# Designing a minibinder for a Burkholderia GCN5-related N-acetyltransferase

The target was a GCN5-related N-acetyltransferase from Burkholderia.

Target sequence: MTSGDTLFTIESIDAAQTHPLRAMILLNGDLDASALAGDQAPTTLHVGVRDASGIVAVASLCEELREDDRAQPAWRLRGMAVHPAVRGMGFGRVLVQVCVRHAEARGAALVWCTARETAYRFYEKLGFAADDATITMPGRTDMAFHVMRRYIDRQSPAG

Starting binder sequence: MKKEEEEEEFLAIFKKTLLEALEELKKRWRRRDPNIDFRITVNVEKDEDTGSFRLRAEITLRRRRR

In silico complex, binder last:
């Protein structure tokens, strides 16, 4: 380690380690709301990026069906949060790529997420496709969300 | 029953996916700033509390001086 270096580590983390950044970035500081369904499931992956200040980016991947999709097994990407201090460094892209590839290695047929409008293009560039229609979420009826899907198969769709 | 094999497979998958993603990140950074030194080191570490192994990637960014 040398002076002038900026060091980041990327590793799998425990669910509880995701909560502070989720609260800060996604939940307006509400730590009590930061736990998400599926966080404690044995197959759930939590990944974090750490610098000298602590954890600065997180993402989680859990098994969860889309009720309106027959593709199984289905995995949900959620809890994506990147601290503003490291925004634009590409860590969000790294975390999504790791989660998608992990789901693929675990035999997933589908990886999906719900994305607010500001994140739509980010996921689109990473191979997710949005449903034609948007949805509203309970408690957020003034905001539209995209259900975004990435199907995992051995064969590219023909047109 | 096959906990060791499952952990080994997880570590191998995580290592491969993380390295691939970090090599792409390195390329993107070098295009933006050719004077940046981007180093990736990946280690397997034992979590002393649980006895499980964890894969930890360290990324060092250094701007070369001119």
């Amino acid at each position: 380690m040398t002076s002038g270096d900026t060091l980041f580590t990327i590793e799998s983390i425990d669910a509880a380690q995701t909560h502070p950044l989720r609260a800060m970035i996604l939940l307006n500081g509400d730590l009590d709301a930061s736990a998400l369904a599926g966080d404690q499931a044995p197959t759930t992956l939590h990944v974090g990026v750490r610098d000298a200040s602590g954890i600065v980016a997180v993402a989680s991947l859990c098994e969860e069906l889309r009720e309106d999709d027959r593709a199984q097994p289905a995995w949900r990407l959620r809890g994506m949060a990147v601290h503003p201090a490291v925004r634009g460094m590409g860590f969000g892209r790294v975390l999504v790529q790791v989660c998608v590839r992990h789901a693929e290695a675990r035999g997933a047929a589908l990886v999906w997420c719900t994305a607010r409008e500001t994140a739509y293009r980010f996921y689109e560039k990473l191979g997710f496709a949005a449903d034609d229609a948007t949805i509203t979420m309970p408690g957020r009826t003034d905001m539209a969300f995209h259900v975004m899907r990435r199907y995992i198969d051995r064969q590219s769709p023909a047109g | 029953m096959k906990k060791e094999e499952e952990e080994e497979e997880f570590l191998a998958i995580f290592k491969k996916t993380l390295l691939e993603a970090l090599e792409e990140l390195k390329k993107r950074w070098r295009r933006r700033d050719p004077n940046i030194d981007f180093r990736i080191t990946v280690n397997v570490e034992k979590d002393e509390d649980t006895g499980s192994f964890r894969l930890r990637a360290e990324i060092t960014l250094r701007r070369r001086r001119r």

All structures and changes in binding described here were predicted by computation, and none was observed experimentally.

## 1. T17F

Replacing Thr17 in the binder's helix with phenylalanine gave a variant expected to bind about as well as the starting design, the first baseline. Both side chains rested against target Arg101, so the larger ring found no new partner. Elsewhere, binder Ile13 lost its contact with target Ala105, and binder Ile59 its packing against target Phe8. The replacement was not kept.

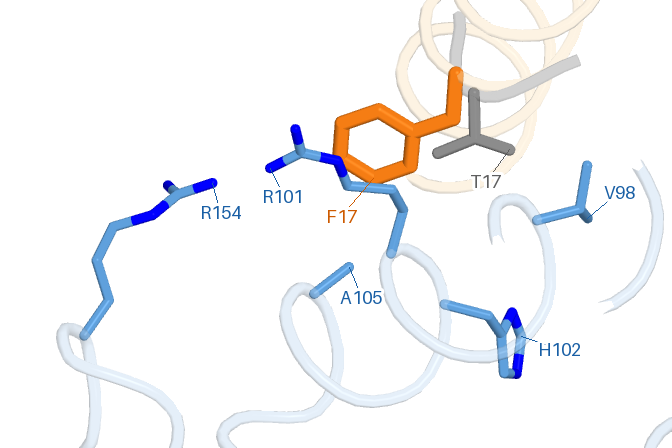
T17F near target Arg101, His102 and Ala105, with the old side chain in gray, the new one in orange and target residues in blue. Only one of the repeated predictions is pictured each time, with dashes for its possible hydrogen bonds; a bond that most other predictions lack is treated as absent in the text.

## 2. I59R

With I59R, in the binder's strand, the design was expected to be a far weaker binder. Ile59 had formed a backbone hydrogen bond with target Phe8 while its side chain lay against target Phe8 and Ile10. The variant could not be placed reliably on the target, plausibly because a long, charged side chain suited this nonpolar patch poorly. Ile59 stayed.

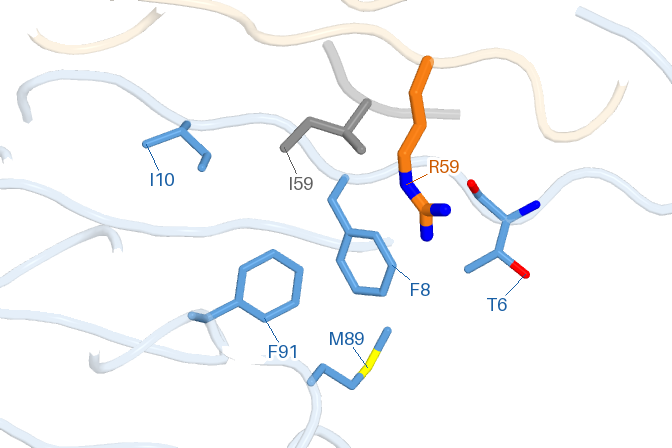
I59R laid onto the baseline's pose, near target Phe8, Ile10 and Phe91.

## 3. F14K+T17M+L18F

The helix variant F14K+T17M+L18F was expected to bind much more weakly and was dropped. In the baseline, Phe14 touched target Glu11, Ser12, Val47 and Val98, Thr17 met target Arg101, and Leu18 met target Ile10 and Val98. No dependable arrangement of the new complex emerged. A charge beside the valines or crowding by the new ring could have been responsible, but the effects could not be separated.

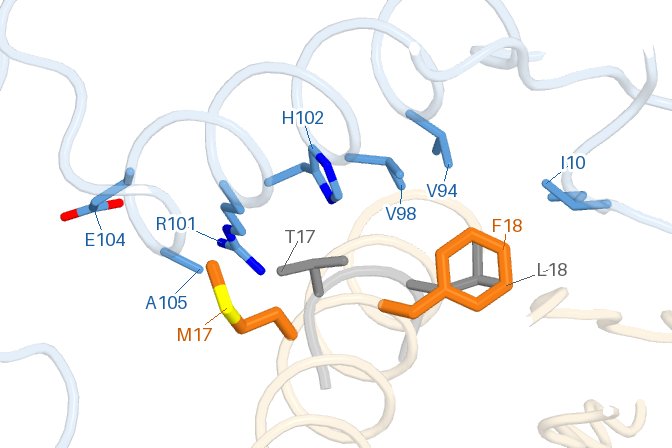
L18F and T17M, with target residues including Ile10, Val98 and Arg101.

## 4. F10I+A21I+A57I

F10I+A21I+A57I was expected to be a stronger binder and became the new baseline. In the helix, Ile21 kept alanine's contacts with target Val94 and Gln97 and also reached Val98. In the strand, Ile57 preserved the backbone hydrogen bond to target Ile10 and added side-chain packing against it. The binder's own position 10 exchanged target Leu45 and His102 for Ala105.

Among other adjustments, binder Phe14 left target Val98 and gained Arg101 and His102, while binder Trp29 gained target Phe91. The isoleucines at 21 and 57 may have filled nonpolar space that alanine left empty, although no single replacement could be credited.

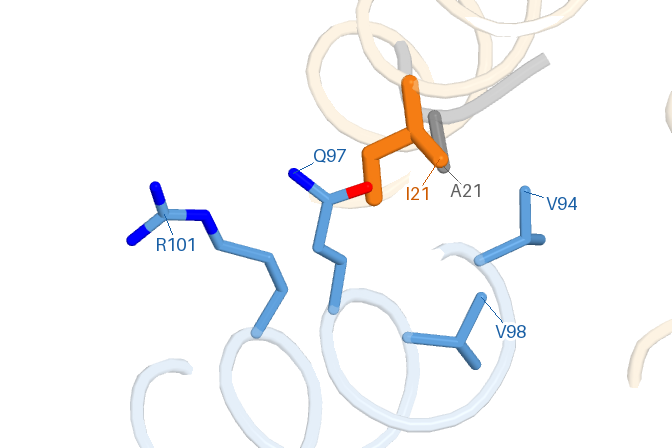
A21I beside target Val94, Gln97, Val98 and Arg101.

## 5. L25Q

Little change in binding was expected from L25Q in the helix. Leu25 had lain against target Gly90 and Val94, whereas glutamine kept only Val94. The binder also shifted: its Ile13 gained target His102 and Ala105, its Ile10 lost Ala105, and its Phe14 traded target Arg101 and His102 for Glu11. These gains and losses may have roughly cancelled. The baseline retained Leu25.

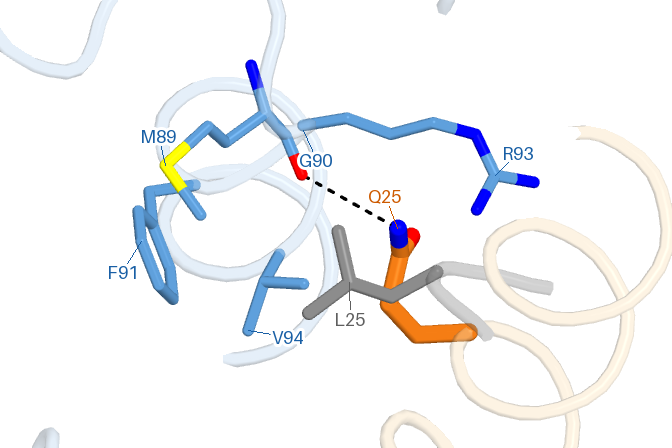
L25Q with target Gly90, Phe91 and Val94.

## 6. L55R

The strand replacement L55R was expected to make a far weaker binder. Leu55 had packed against target Ile10 and Glu11 and used its backbone to hydrogen-bond with target Ser12. Arginine only grazed these residues and target His102, and a hydrogen bond from binder Ser52 to target Arg106 also disappeared. The long, charged side chain probably could not seat this part of the strand as leucine had. It was not adopted.

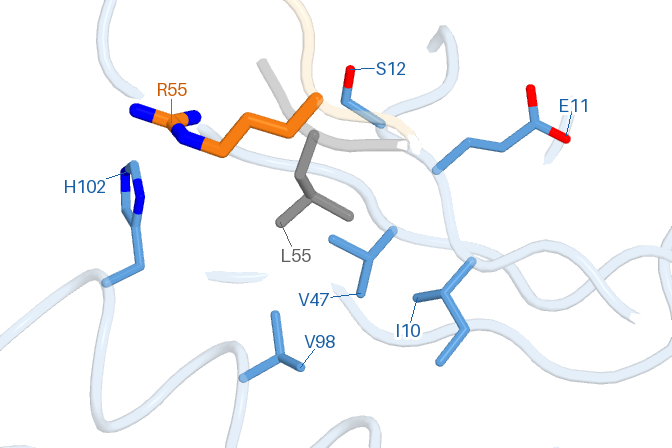
L55R near target Ile10, Glu11, Ser12 and His102.

## 7. T50E

A weaker binder was expected from T50E, in a binder loop, so Thr50 remained. Threonine had rested on target Pro42, with its backbone hydrogen-bonded to target Arg106. Glutamate hardly reached Pro42, and the bonds to Arg106 from both this position and binder Ser52 were lost. No salt bridge formed in their place, a reminder that opposite charges need suitable geometry to pair.

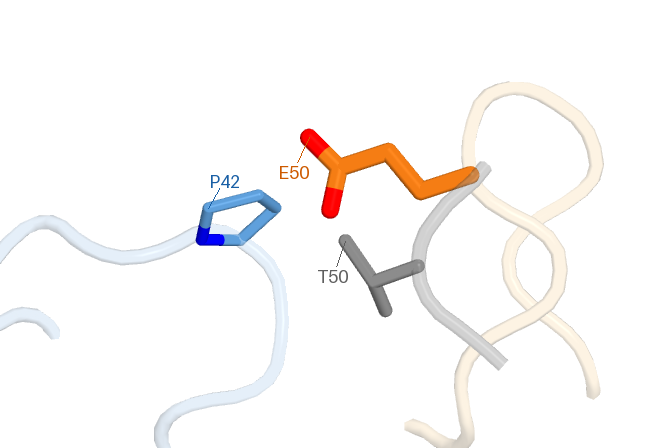
T50E beside target Pro42.

## 8. W29F+R56K+L61H

Together, W29F+R56K+L61H were expected to weaken binding greatly, and none was carried forward. In the helix, Phe29 lacked tryptophan's ring NH and lost the hydrogen bond to the backbone of target Met89, while exchanging target Phe91 for Phe8. In the strand, Lys56 touched target Glu11 but lost arginine's salt bridge to it and the contact with target Thr9.

Leu61 had paired with the backbone of target Thr6 and packed against Thr6 and Phe8. His61 paired with target Asp5 instead and lay against Asp5 and Leu7, suggesting a local slip in strand alignment. Any of these changes could have contributed.

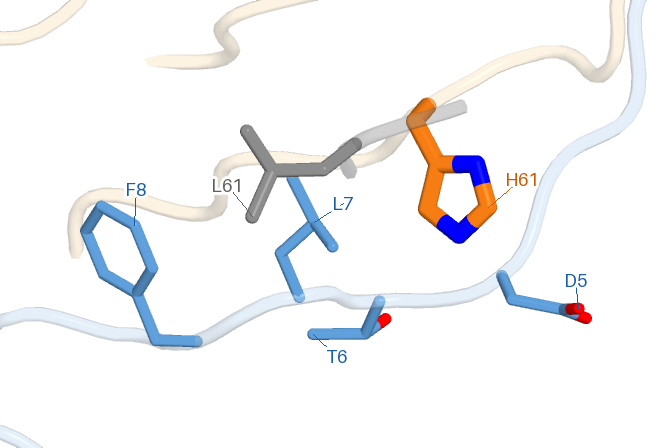
L61H alongside target Asp5, Thr6, Leu7 and Phe8.

## 9. F53L

F53L, early in the binder's strand, was expected to be a weaker binder. Phe53 had contacted target His102 and Ala105 and made a backbone hydrogen bond to His102. Leucine kept only the His102 packing, and nearby binder residues lost contacts with target Pro42, Arg106 and Glu11. The broad aromatic ring may have braced this whole segment, and it was retained.

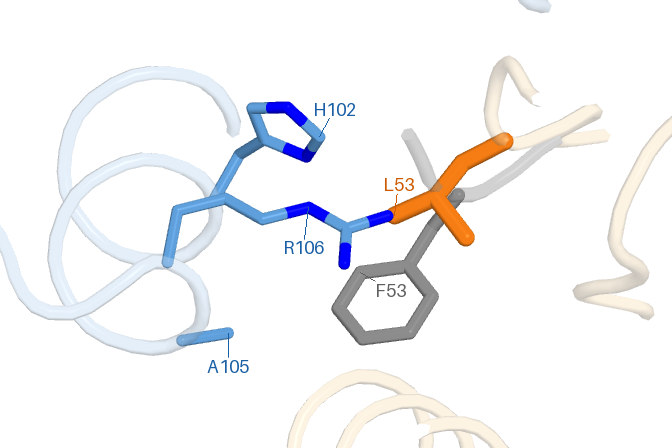
F53L with target His102, Ala105 and Arg106.

## 10. R32H+I59Y+L61N

Much weaker binding was expected for R32H+I59Y+L61N, leaving the baseline unchanged. Arg32 in the helix had hydrogen-bonded to the backbone of target Gly88, while Ile59 and Leu61 in the strand had paired with target Phe8 and Thr6. The variant's position on the target was too uncertain for its contacts to be read. A bulky tyrosine and a polar asparagine might have disturbed the strand pairing, but the loss of Arg32 could also have mattered.

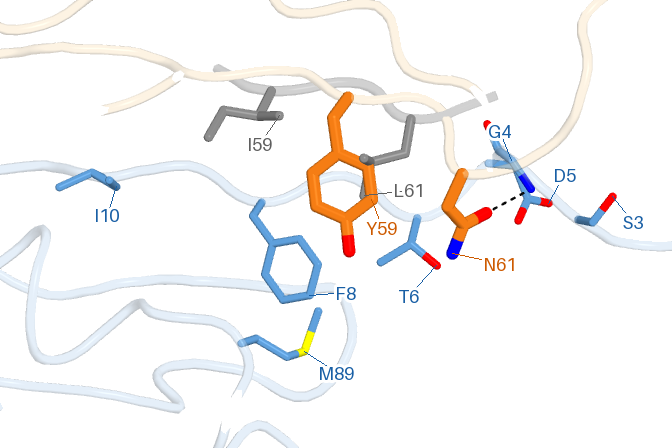
L61N and I59Y near target Asp5, Thr6, Phe8 and Ile10.

## 11. W29Y

Changing the helix residue Trp29 to tyrosine was expected to give a far weaker binder. Tyrosine still touched target Met89 and hydrogen-bonded to its backbone, but no longer reached target Phe91. Other helix contacts rearranged, including the loss of binder Leu25 from target Gly90. The hydrogen bond alone was apparently insufficient without tryptophan's larger ring surface. Trp29 stayed in place.

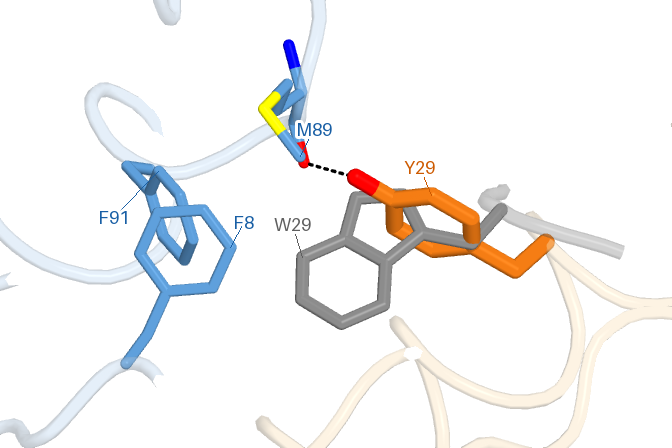
W29Y among target Phe8, Met89 and Phe91.

## 12. L55A

The strand variant L55A was expected to bind far more weakly and was set aside. Alanine made only glancing contact with target Ile10, Glu11 and Ser12, losing both leucine's packing and the backbone hydrogen bonding to Ser12. Since arginine had done much the same, the position seemed to need a nonpolar side chain of sufficient size to hold its backbone against the target.

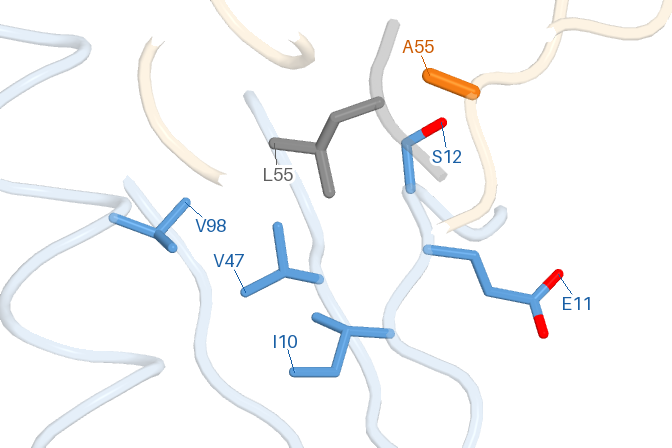
L55A near target Ile10, Glu11, Ser12 and Val47.

## 13. I59W

A far weaker binder was expected when tryptophan replaced Ile59 in the strand. In this baseline, isoleucine's only steady contact was its backbone hydrogen bond with target Phe8, and the variant yielded no trustworthy bound structure. Taken with I59R, this suggested that large side chains, whether charged or aromatic, interfered with strand pairing here. Ile59 was kept.

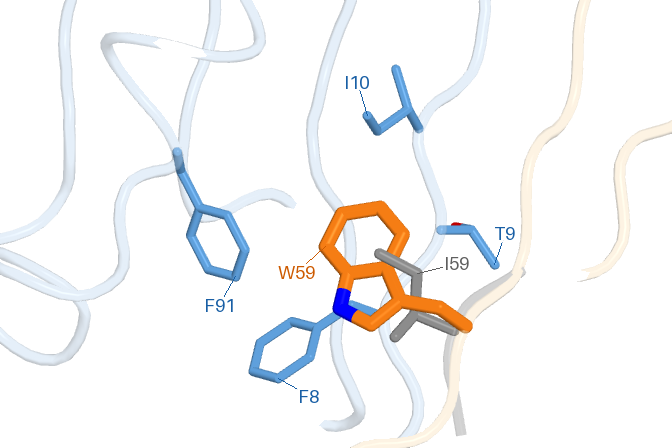
I59W with target Phe8, Thr9, Ile10 and Phe91.

## 14. I57L

I57L, in the middle of the strand, was expected to weaken binding and was not retained. Leucine and isoleucine both packed against target Ile10 and paired with its backbone, so the contacts did not explain the difference. One possibility was that isoleucine, which branches at the beta carbon, better favored the extended shape of a strand.

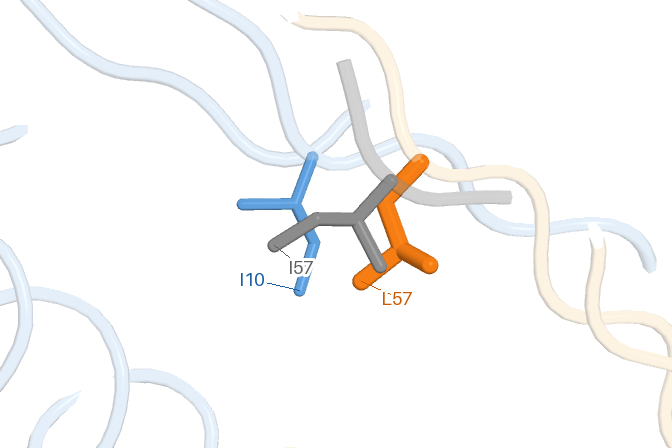
I57L beside target Ile10.

## 15. F53M+R54S+I57V

The strand variant F53M+R54S+I57V was expected to be a much weaker binder and was discarded. Met53 found no lasting partner, whereas phenylalanine had engaged target His102 and Ala105. Val57 kept the backbone bond to target Ile10 but, being a carbon smaller, lost the packing. Position 54 only brushed target Ser12 before and after. The contacts pointed toward positions 53 and 57, though neither replacement was tested alone.

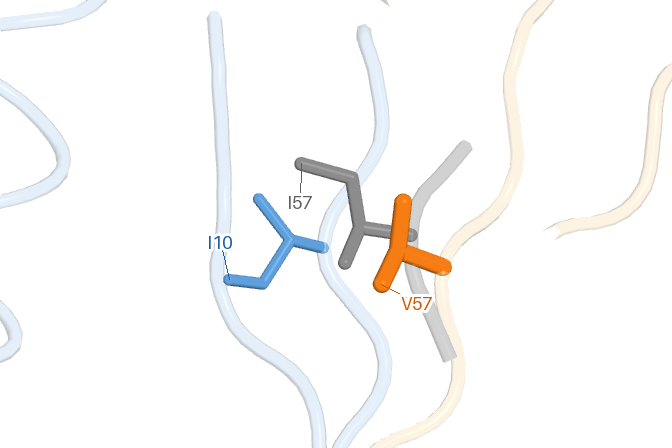
I57V next to target Ile10.

## 16. I21A+F53K+R62K

With I21A+F53K+R62K, binding was expected to be far weaker, and the baseline stood. In the helix, Ala21 kept target Val94 but fell short of Gln97 and Val98. In the strand, Lys53 gave up phenylalanine's contacts with target His102 and Ala105, and Lys62 touched target Asp5 without arginine's salt bridge. Each replacement removed an interaction, so the cost could not be assigned to any one.

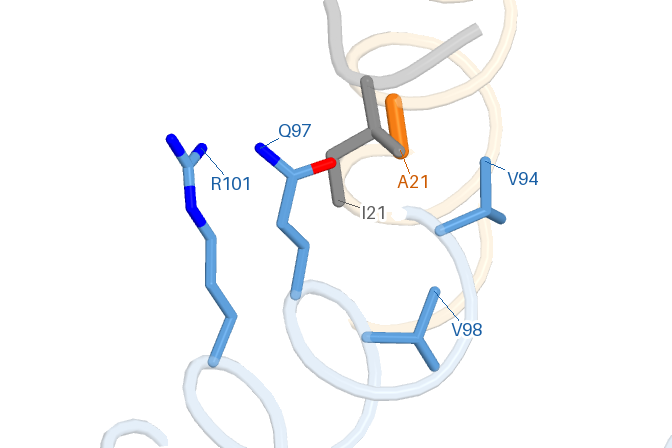
I21A facing target Val94, Gln97, Val98 and Arg101.

## 17. T17F

Made on the baseline carrying F10I+A21I+A57I, T17F was expected to give a stronger binder and was kept. Where threonine had touched only target Arg101, phenylalanine also reached Glu104, and binder Glu20 gained a salt bridge to Arg101. These gains apparently outweighed the loss of binder Ser52's hydrogen bond to target Arg106 and binder Phe53's contact with target Ala105.

The same replacement had made little predicted difference in the starting design. The intervening replacements may have settled the helix so that the ring could lie along both long target side chains.

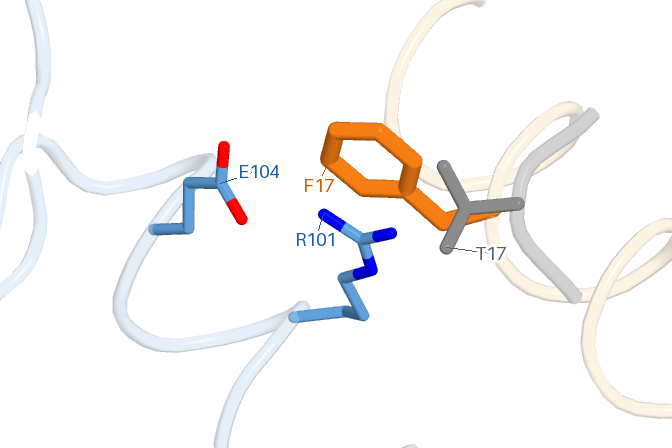
T17F with target Arg101 and Glu104.

## The final design

The best design carried F10I+T17F+A21I+A57I. It was expected to be a far stronger binder than the starting design, and its interface was predicted with confidence.

Final binder sequence: MKKEEEEEEILAIFKKFLLEILEELKKRWRRRDPNIDFRITVNVEKDEDTGSFRLRIEITLRRRRR

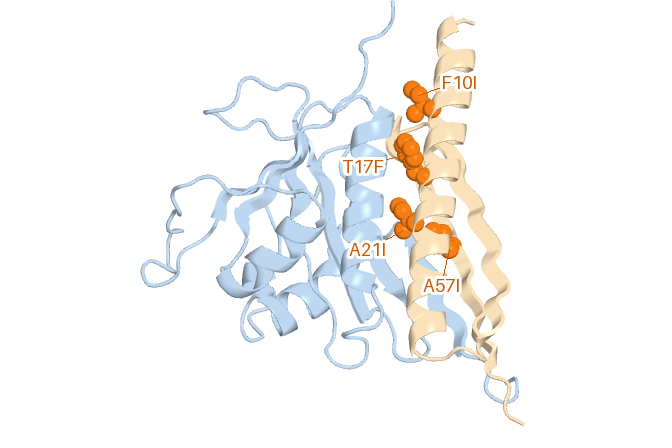
The whole final complex, with the target in pale blue, the binder in pale orange and the side chains that differ from the start as orange spheres.

## What this target wants from a binder

The predictions favored a binder strand running along target residues 5 to 12, with backbone hydrogen bonds from binder positions 55, 57, 59 and 61. Medium-sized nonpolar side chains suited these positions: leucine at 55, isoleucine at 57 and 59, and probably leucine at 61, which was changed only in combinations. Binder Arg56 and Arg62 added salt bridges to target Glu11 and Asp5 that lysine did not reproduce.

They also favored a binder helix covering the target surface from Met89 to Ala105. This meant tryptophan at 29 against target Met89 and Phe91, probably isoleucine at 21 against target Val94 and Val98, and, with F10I+A21I+A57I present, phenylalanine at 17 against target Arg101 and Glu104. Outside the helix, binder Phe53 against target His102 was preferred to leucine, and binder Thr50 to glutamate. Position 25 tolerated glutamine.

The replacements to avoid, according to the predictions, were arginine or alanine at 55 and arginine or tryptophan at 59. Even the conservative W29Y and I57L lowered expected binding, suggesting that side-chain shape mattered along with chemical class.